# Nanobody changes against a streptococcal YCII-related protein

The target is a YCII-related domain-containing protein from Streptococcus.

Target sequence: MLYLYLMTNKNELTEQLIKDNVEHLKQLDAENKLVLCGSLHDYPGDMVVFNEDCYDQAILIAESDPFIHSGCKTHELRCLEVANQDNHYLL

Starting nanobody (both chains are numbered sequentially): QVQLQESGGGLVQAGGSLRLSCAASGNIYSIRYAGWYRQAPGKERELVAGILSNGLTYYADSVKGRFTISRDNAKNTVYLQMNSLKPEDTAVYYCAVVAGTKENSVALRPYWGQGTQVTVSS

Backbone model:
């Protein structure tokens, strides 16, 4: 299933924390779980979209993110159903 | 296959202490994140304390100053020292980890324990 966590900026980030977050994202990507991530242009925060089996697994991935764990960003975790031609949402 | 075994739960009087342990065994290489979660009857599960592989800790406001999370990397074991326990701390406590495996040491694989009951009486 597809999950996302929306992060909201709370405290300043250190260079080391940014490196730790990049490593977290690289490890998620190396397992082919990362779909996309990026900073939001019109919102003070970032979004990470990834695959996991269920909410209980997804919340552990989110809470292990160094940005969330440190409290430098707050987060909201959601499950997303993809709309595409294959599931007839885009007829 | 990775298995998590919680121990150290039980019945304790208010103001008392308990130490929870979570031993990870099986095909586990390294723990990147460990957390203790709790769920009281009729309530949502909440993160109580967490620790990253670099030693950075997190505590919920309700337990700050009373609970201490720690880990022993050589034993793949995570601990929660719970002091000054209150009846509000009564819950099933779950260990959870995000870890790599011996076949893929860089993996971020989530695992849950089965839970251990903590009951704090007045």

Every structure and binding effect described here is computed, not measured.

## The CDR loops and the target's helices

The binder's Leu52 (CDR2) rests against target Ser64, Pro66 and His69, and its Ala107 (CDR3) against target Glu31. How does Leu52Ile + Ala107Thr affect binding relative to the parent, the best design so far?

Prediction: Binding strength decreases sharply, with no reliable placement on the target. Both new side chains branch near the backbone and may fit poorly, but either could be responsible.

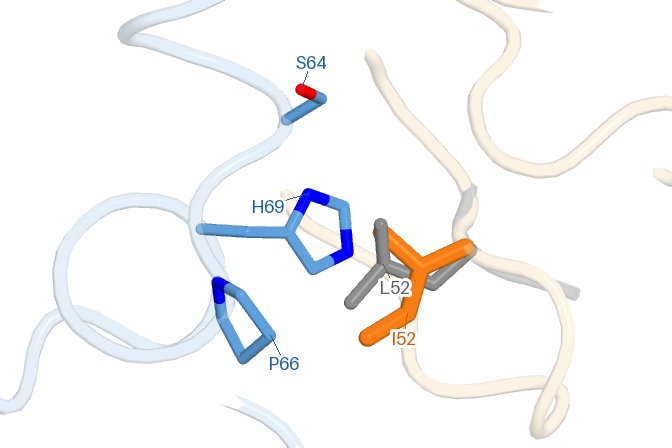
Leu52Ile near target Ser64, Pro66 and His69, with the old side chain gray, the new one orange and target residues blue. Dashes in these pictures mark polar contacts in a single prediction; the description keeps to bonds found in a majority of the models.

Leu108 in CDR3 meets target His24, Gln27 and Leu28. Does Leu108Ile bind more tightly than the parent?

Prediction: No, about as tightly. Isoleucine gives up target His24 but reaches Ile61 and forms a backbone hydrogen bond to Lys33, seemingly an even trade.

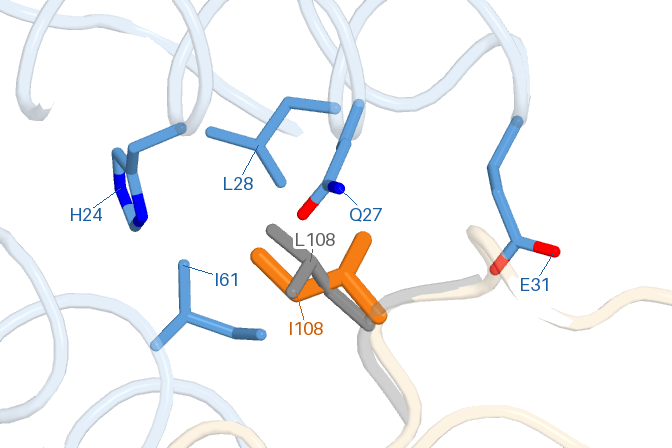
Leu108Ile with target His24, Gln27, Leu28, Glu31 and Ile61.

Val98 in CDR3 sits against target Leu60 and Ser64. Is Val98His a better binder, a worse one or equivalent?

Prediction: A much worse binder, with no dependable bound arrangement. A larger, polar ring probably suits the space beside the target's hydrophobic Leu60 poorly.

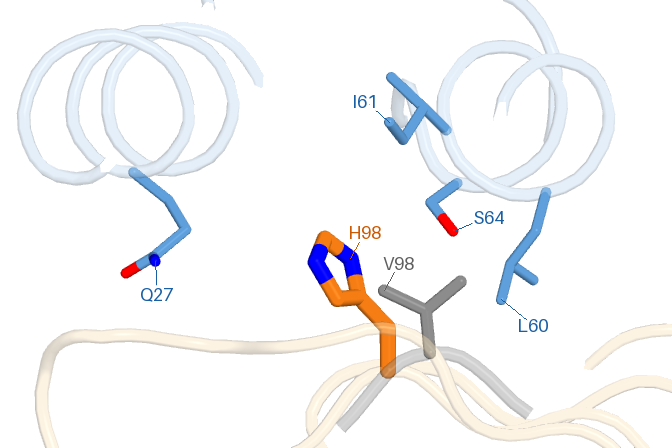
Val98His with target Gln27, Leu60, Ile61 and Ser64.

Tyr33 in CDR1 lies against target Glu63 and Ser64. Would Tyr33His bind more tightly or more loosely than the parent?

Prediction: Far more loosely, and its position on the target is uncertain. The smaller ring may not cover this stretch of helix as tyrosine does.

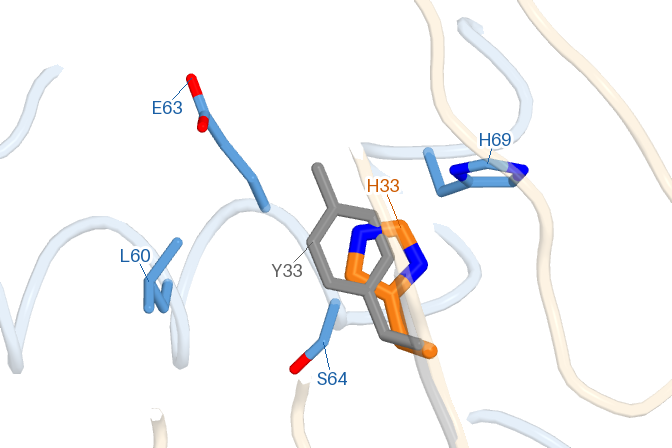
Tyr33His, laid onto the parent's pose, near target Leu60, Glu63, Ser64 and His69.

The binder's Ala107 touches target Glu31. What is the binding outcome of Ala107Gly?

Prediction: An improvement, making this the parent. Glycine only grazes target Gln27 and Glu31, but the binder's Asn104 gains hydrogen bonds to target Glu31 and the Ala30 backbone. Removing the side chain may let CDR3 settle more comfortably.

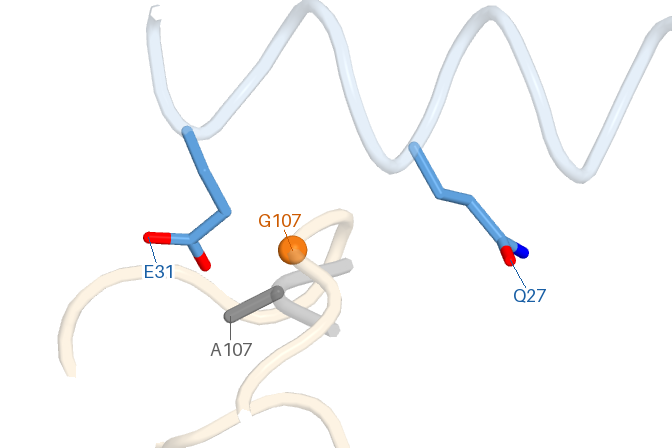
Ala107Gly with target Gln27 and Glu31.

The binder's Tyr33 still covers target Glu63 and Ser64. What impact does Tyr33Ile have on binding?

Prediction: Binding strength falls steeply, and no trustworthy complex emerges. With histidine also disfavored, the site seems to need tyrosine's broad ring rather than simply a ring or a hydrophobic group.

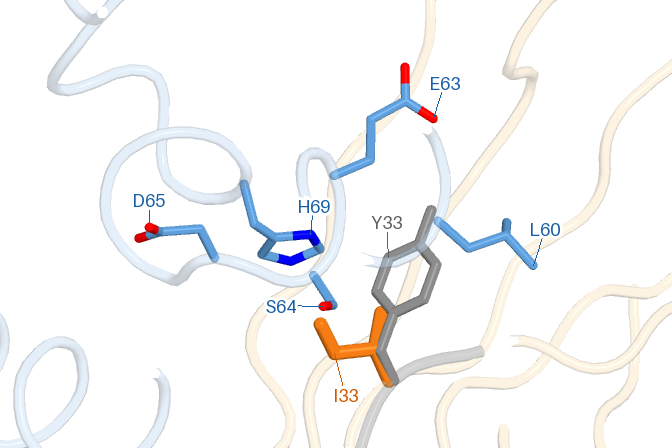
Tyr33Ile, laid onto the parent's pose, near target Leu60, Glu63, Ser64 and His69.

## Around target His69 and Gln27

Tyr58 in CDR2 just brushes target His69. Does Tyr58Asn bind more tightly than the parent?

Prediction: Yes, more tightly, and it becomes the parent, carrying Gly107 and Asn58. Asparagine nestles against target His69 and hydrogen-bonds to its side chain and backbone. Closer engagement of that histidine probably helps.

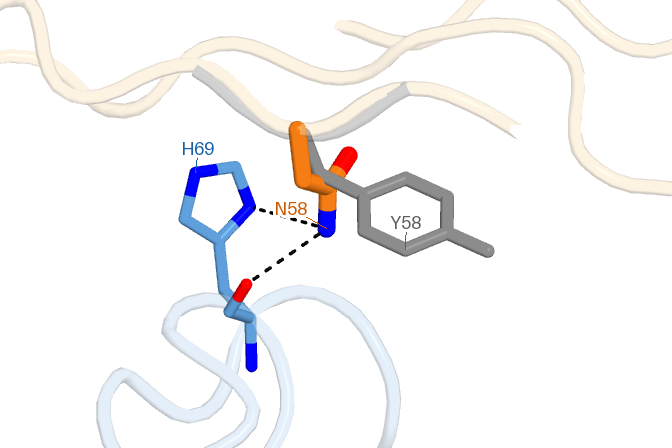
Tyr58Asn beside target His69.

Arg32 in CDR1 leans on target Gln27. Is Arg32Leu better, worse or equivalent?

Prediction: A worse binder. Leucine scarcely reaches target Gln27, and the binder's Asn104 and Leu108 lose contacts too. It may be too short and nonpolar for this spot.

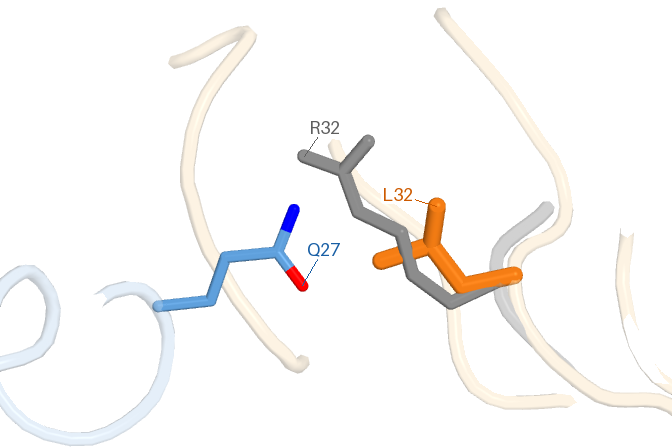
Arg32Leu beside target Gln27.

The binder's Leu108 now touches target Gln27, Leu28 and Ile61, and its backbone bonds to Glu31. Its Pro110 meets target Gln57, Leu60 and Ile61, with a backbone hydrogen bond to Gln57. Would Leu108Tyr + Pro110Val bind more tightly or more loosely?

Prediction: Much more loosely. Tyrosine reaches target His24 but leaves Leu28, while valine keeps proline's neighbors. Both backbone bonds vanish, as do the bonds from the binder's Asn104. Added bulk or lost proline rigidity could each disturb CDR3.

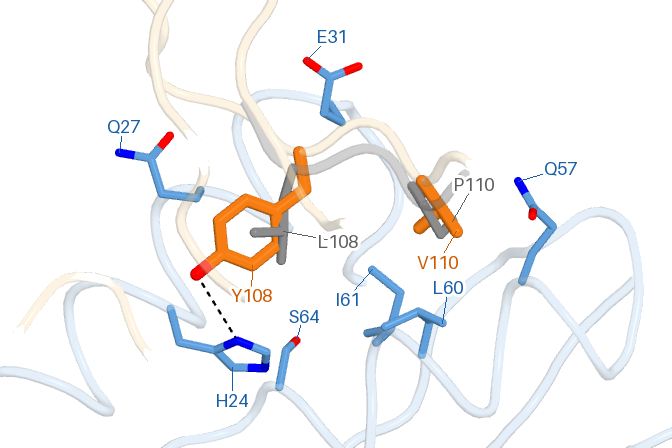
Leu108Tyr + Pro110Val with target His24, Gln27, Glu31, Gln57, Leu60, Ile61 and Ser64.

The parent's Arg32 contacts target Gln27. What is the binding outcome of Arg32Tyr?

Prediction: No meaningful shift, so the parent stays. Tyrosine spans target His24, Gln27 and Ser64, hydrogen-bonding to His24 and the Ser64 backbone. The binder's Val98 and Leu108 each lose a contact, perhaps offsetting that gain.

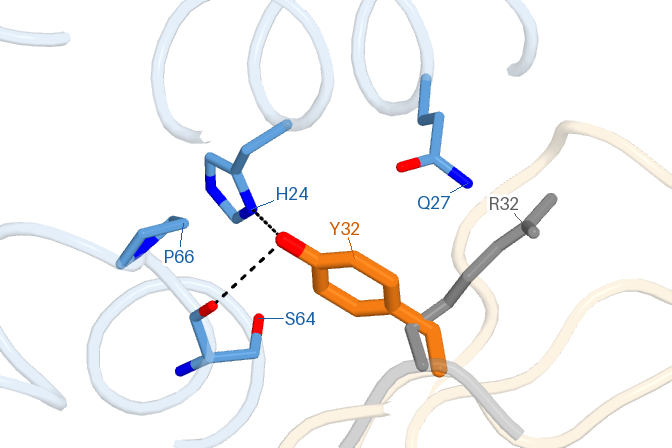
Arg32Tyr with target His24, Gln27, Ser64 and Pro66.

## CDR3 and its neighbors

Leu56 in CDR2 touches target His69 and Ser70, with a backbone bond to His69, while the binder's Val98 meets target Leu60 and Ser64. How does Leu56Ile + Val98Ile affect binding?

Prediction: Binding strength decreases greatly. The binder's Ile56 loses target Ser70, and its Ile98 trades target Ser64 for Ile61. Shape appears to matter beyond hydrophobicity, though neither change can be blamed alone.

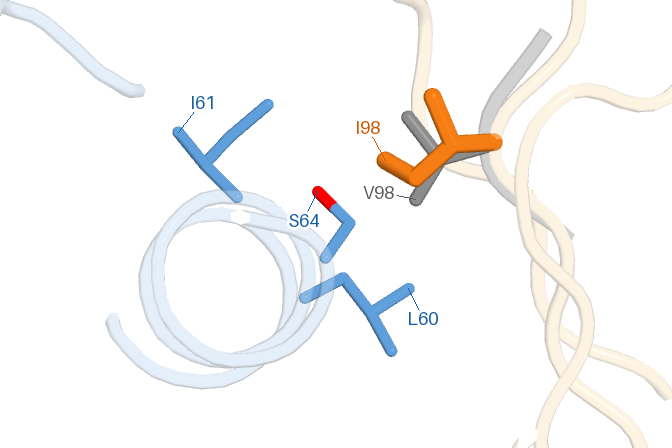
Val98Ile with target Leu60, Ile61 and Ser64.

Thr101 in CDR3 has no lasting contact with the target. Does Thr101Arg bind more tightly than the parent?

Prediction: No, about as tightly. Arginine finds no partner either, presumably facing solvent. The binder's Asn104 loses both hydrogen bonds while its Gly107 gains one to target Gln27, suggesting that the Asn104 bonds are replaceable.

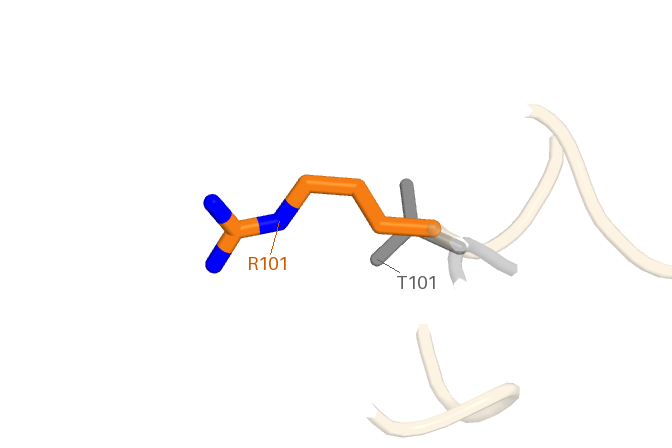
Thr101Arg, with no target residue close enough to draw.

The binder's Gly107 skims target Gln27, Ala30 and Glu31. Is Gly107Lys better, worse or equivalent?

Prediction: A worse binder. Lysine lies against target Glu31 without forming a salt bridge, and the binder's Arg32, Val98 and Asn104 each lose a contact. As with alanine, a side chain here seems to hinder the loop.

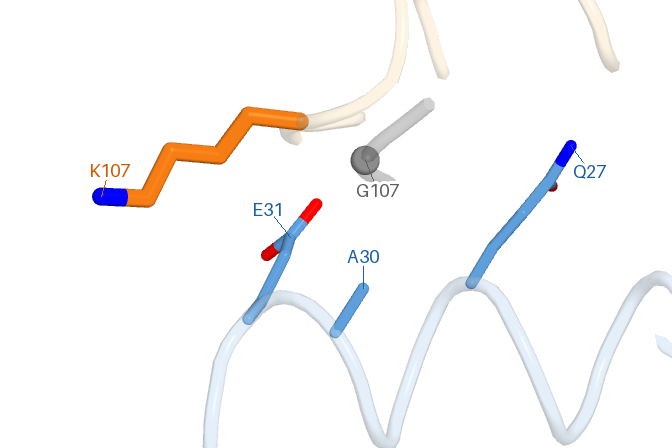
Gly107Lys with target Gln27, Ala30 and Glu31.

Val106 in CDR3 makes only glancing contact with target Gln27 and Ala30. Would Val106Thr bind more tightly or more loosely?

Prediction: Neither; it binds about as well. The similarly shaped threonine stays just as peripheral, so its hydroxyl probably matters little.

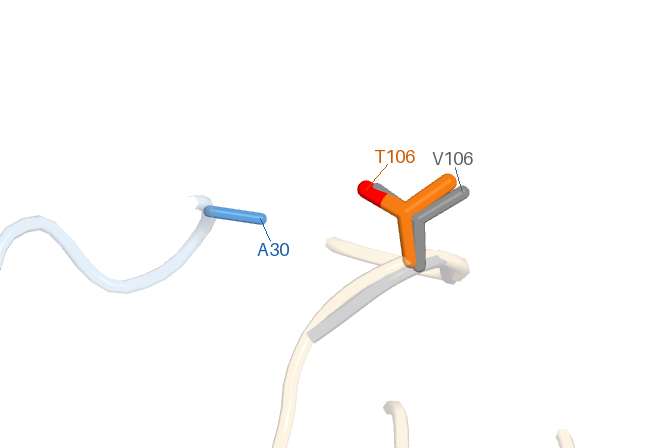
Val106Thr near target Ala30.

## The helical face from Asp20 to His69

The binder's Asn58 touches target His69 and hydrogen-bonds to it. What is the binding outcome of Asn58Arg?

Prediction: No real shift. Arginine stays against target His69 without the hydrogen bonds. Close contact, which the original tyrosine lacked, may therefore count for more than those bonds.

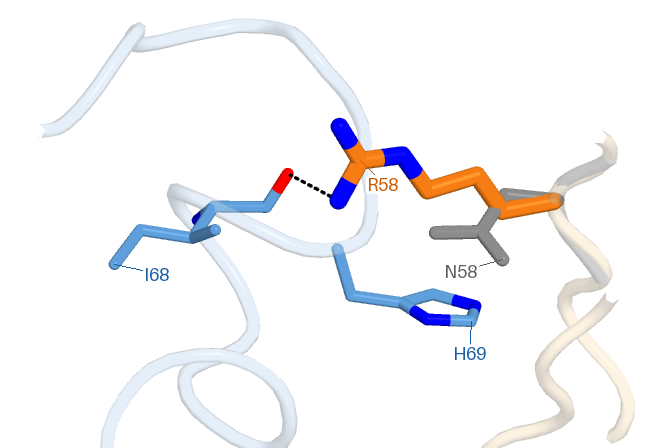
Asn58Arg with target Ile68 and His69.

The parent's Leu52 sits against target Pro66 and His69. What impact does Leu52Phe have on binding?

Prediction: Binding strength drops sharply. Phenylalanine keeps both neighbors, reaches target Asp20 and adds a backbone bond to His69. These extra contacts do not explain the loss, although the ring may crowd the site.

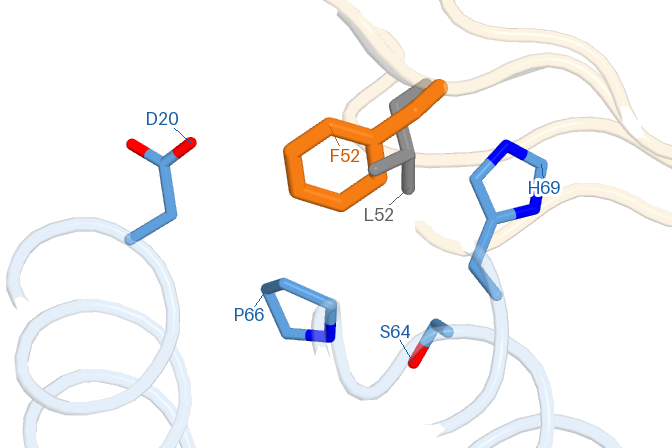
Leu52Phe with target Asp20, Ser64, Pro66 and His69.

The binder's Arg32 meets target Gln27, and its Leu52 meets target Pro66 and His69. Does Arg32His + Leu52Tyr bind more tightly than the parent?

Prediction: No, less tightly. Histidine hardly reaches target Gln27, while tyrosine extends to target Asp20. This echoes both the short leucine at position 32 and the bulky phenylalanine at 52, so either change might contribute.

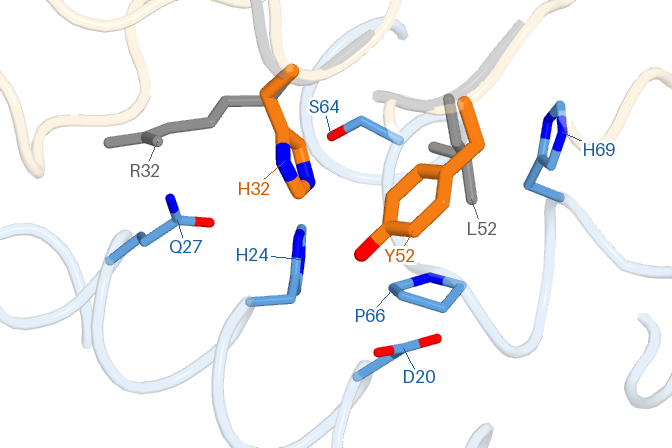
Arg32His + Leu52Tyr with target Asp20, His24, Gln27, Ser64, Pro66 and His69.

The binder's Arg32 and Leu108 both touch target Gln27, and Leu108 also contacts target Leu28, Glu31 and Ile61. Is Arg32Tyr + Leu108Ile better, worse or equivalent?

Prediction: A better binder, and the new parent. Tyrosine again spans target His24, Gln27 and Ser64 with its hydrogen bonds, while isoleucine touches only Gln27. Each change was neutral alone, although Leu108Ile was tried on the starting design. Isoleucine may leave room for the ring to sit well.

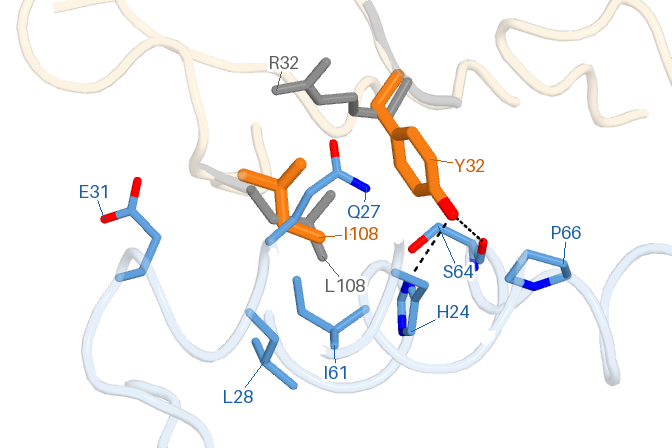
Arg32Tyr + Leu108Ile with target His24, Gln27, Leu28, Glu31, Ile61, Ser64 and Pro66.

Ser105 in CDR3 makes no persistent contact with the target. Would Ser105Pro bind more tightly or more loosely?

Prediction: Neither; it binds about as well and is not kept. Proline also stays clear of the target, and the loop appears to tolerate it, with the binder's Ile108 gaining a backbone bond to target Glu31.

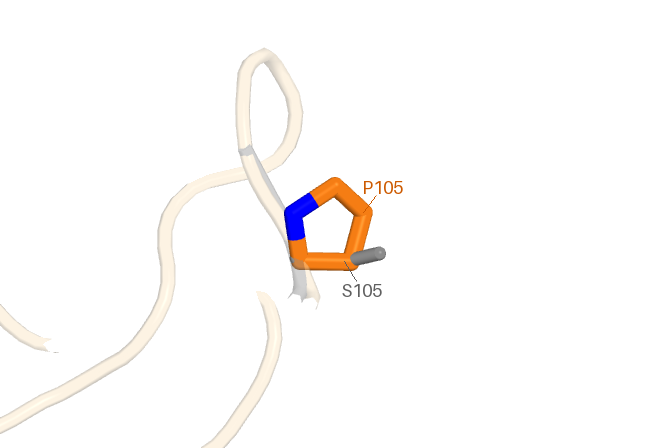
Ser105Pro, with no target residue close enough to draw.

## What the target wants from a binder

The best design carries Arg32Tyr + Tyr58Asn + Ala107Gly + Leu108Ile. It is predicted to bind far better than the starting nanobody, with a confidently modelled interface.

Final sequence: QVQLQESGGGLVQAGGSLRLSCAASGNIYSIYYAGWYRQAPGKERELVAGILSNGLTNYADSVKGRFTISRDNAKNTVYLQMNSLKPEDTAVYYCAVVAGTKENSVGIRPYWGQGTQVTVSS

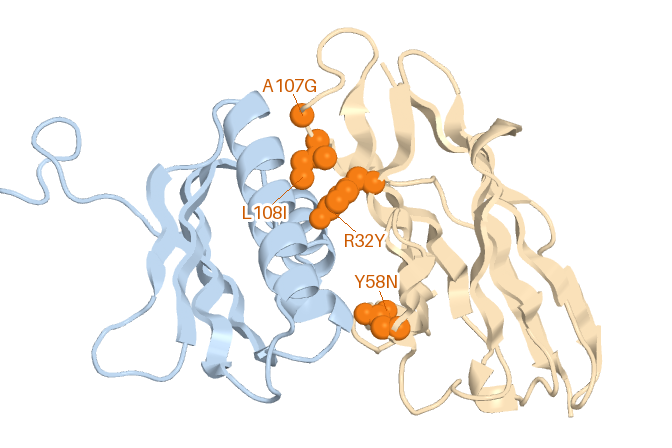
The final complex, with the target pale blue, the binder pale orange and the changed side chains as orange spheres.

The predictions favor a snug nonpolar cover over target Leu60, supplied by the binder's Ala96, Val98 and Pro110 together with framework Tyr37 and Trp112. Beside it, they favor keeping the binder's Tyr33 over target Glu63 and Ser64. Around target His69, they favor leucines at binder positions 52 and 56 and a side chain at 58 that makes close contact, either asparagine or arginine.

Near target His24, Gln27 and Glu31, the preferred arrangement is the binder's Tyr32 paired with Ile108, plus glycine at 107. Salt bridges from binder Arg45 to target Asp56 and from binder Arg109 to target Glu31 persist, as does the hydrogen bond from binder Asn54 to target Asp20, though none was tested directly. Binder positions 101, 105 and 106 tolerate the changes tried.

The predictions argue against aromatic rings at binder position 52, larger residues at 98, smaller ones at 33, leucine at 32 and a side chain at 107. Throughout, they favor a good fit over simply adding contacts.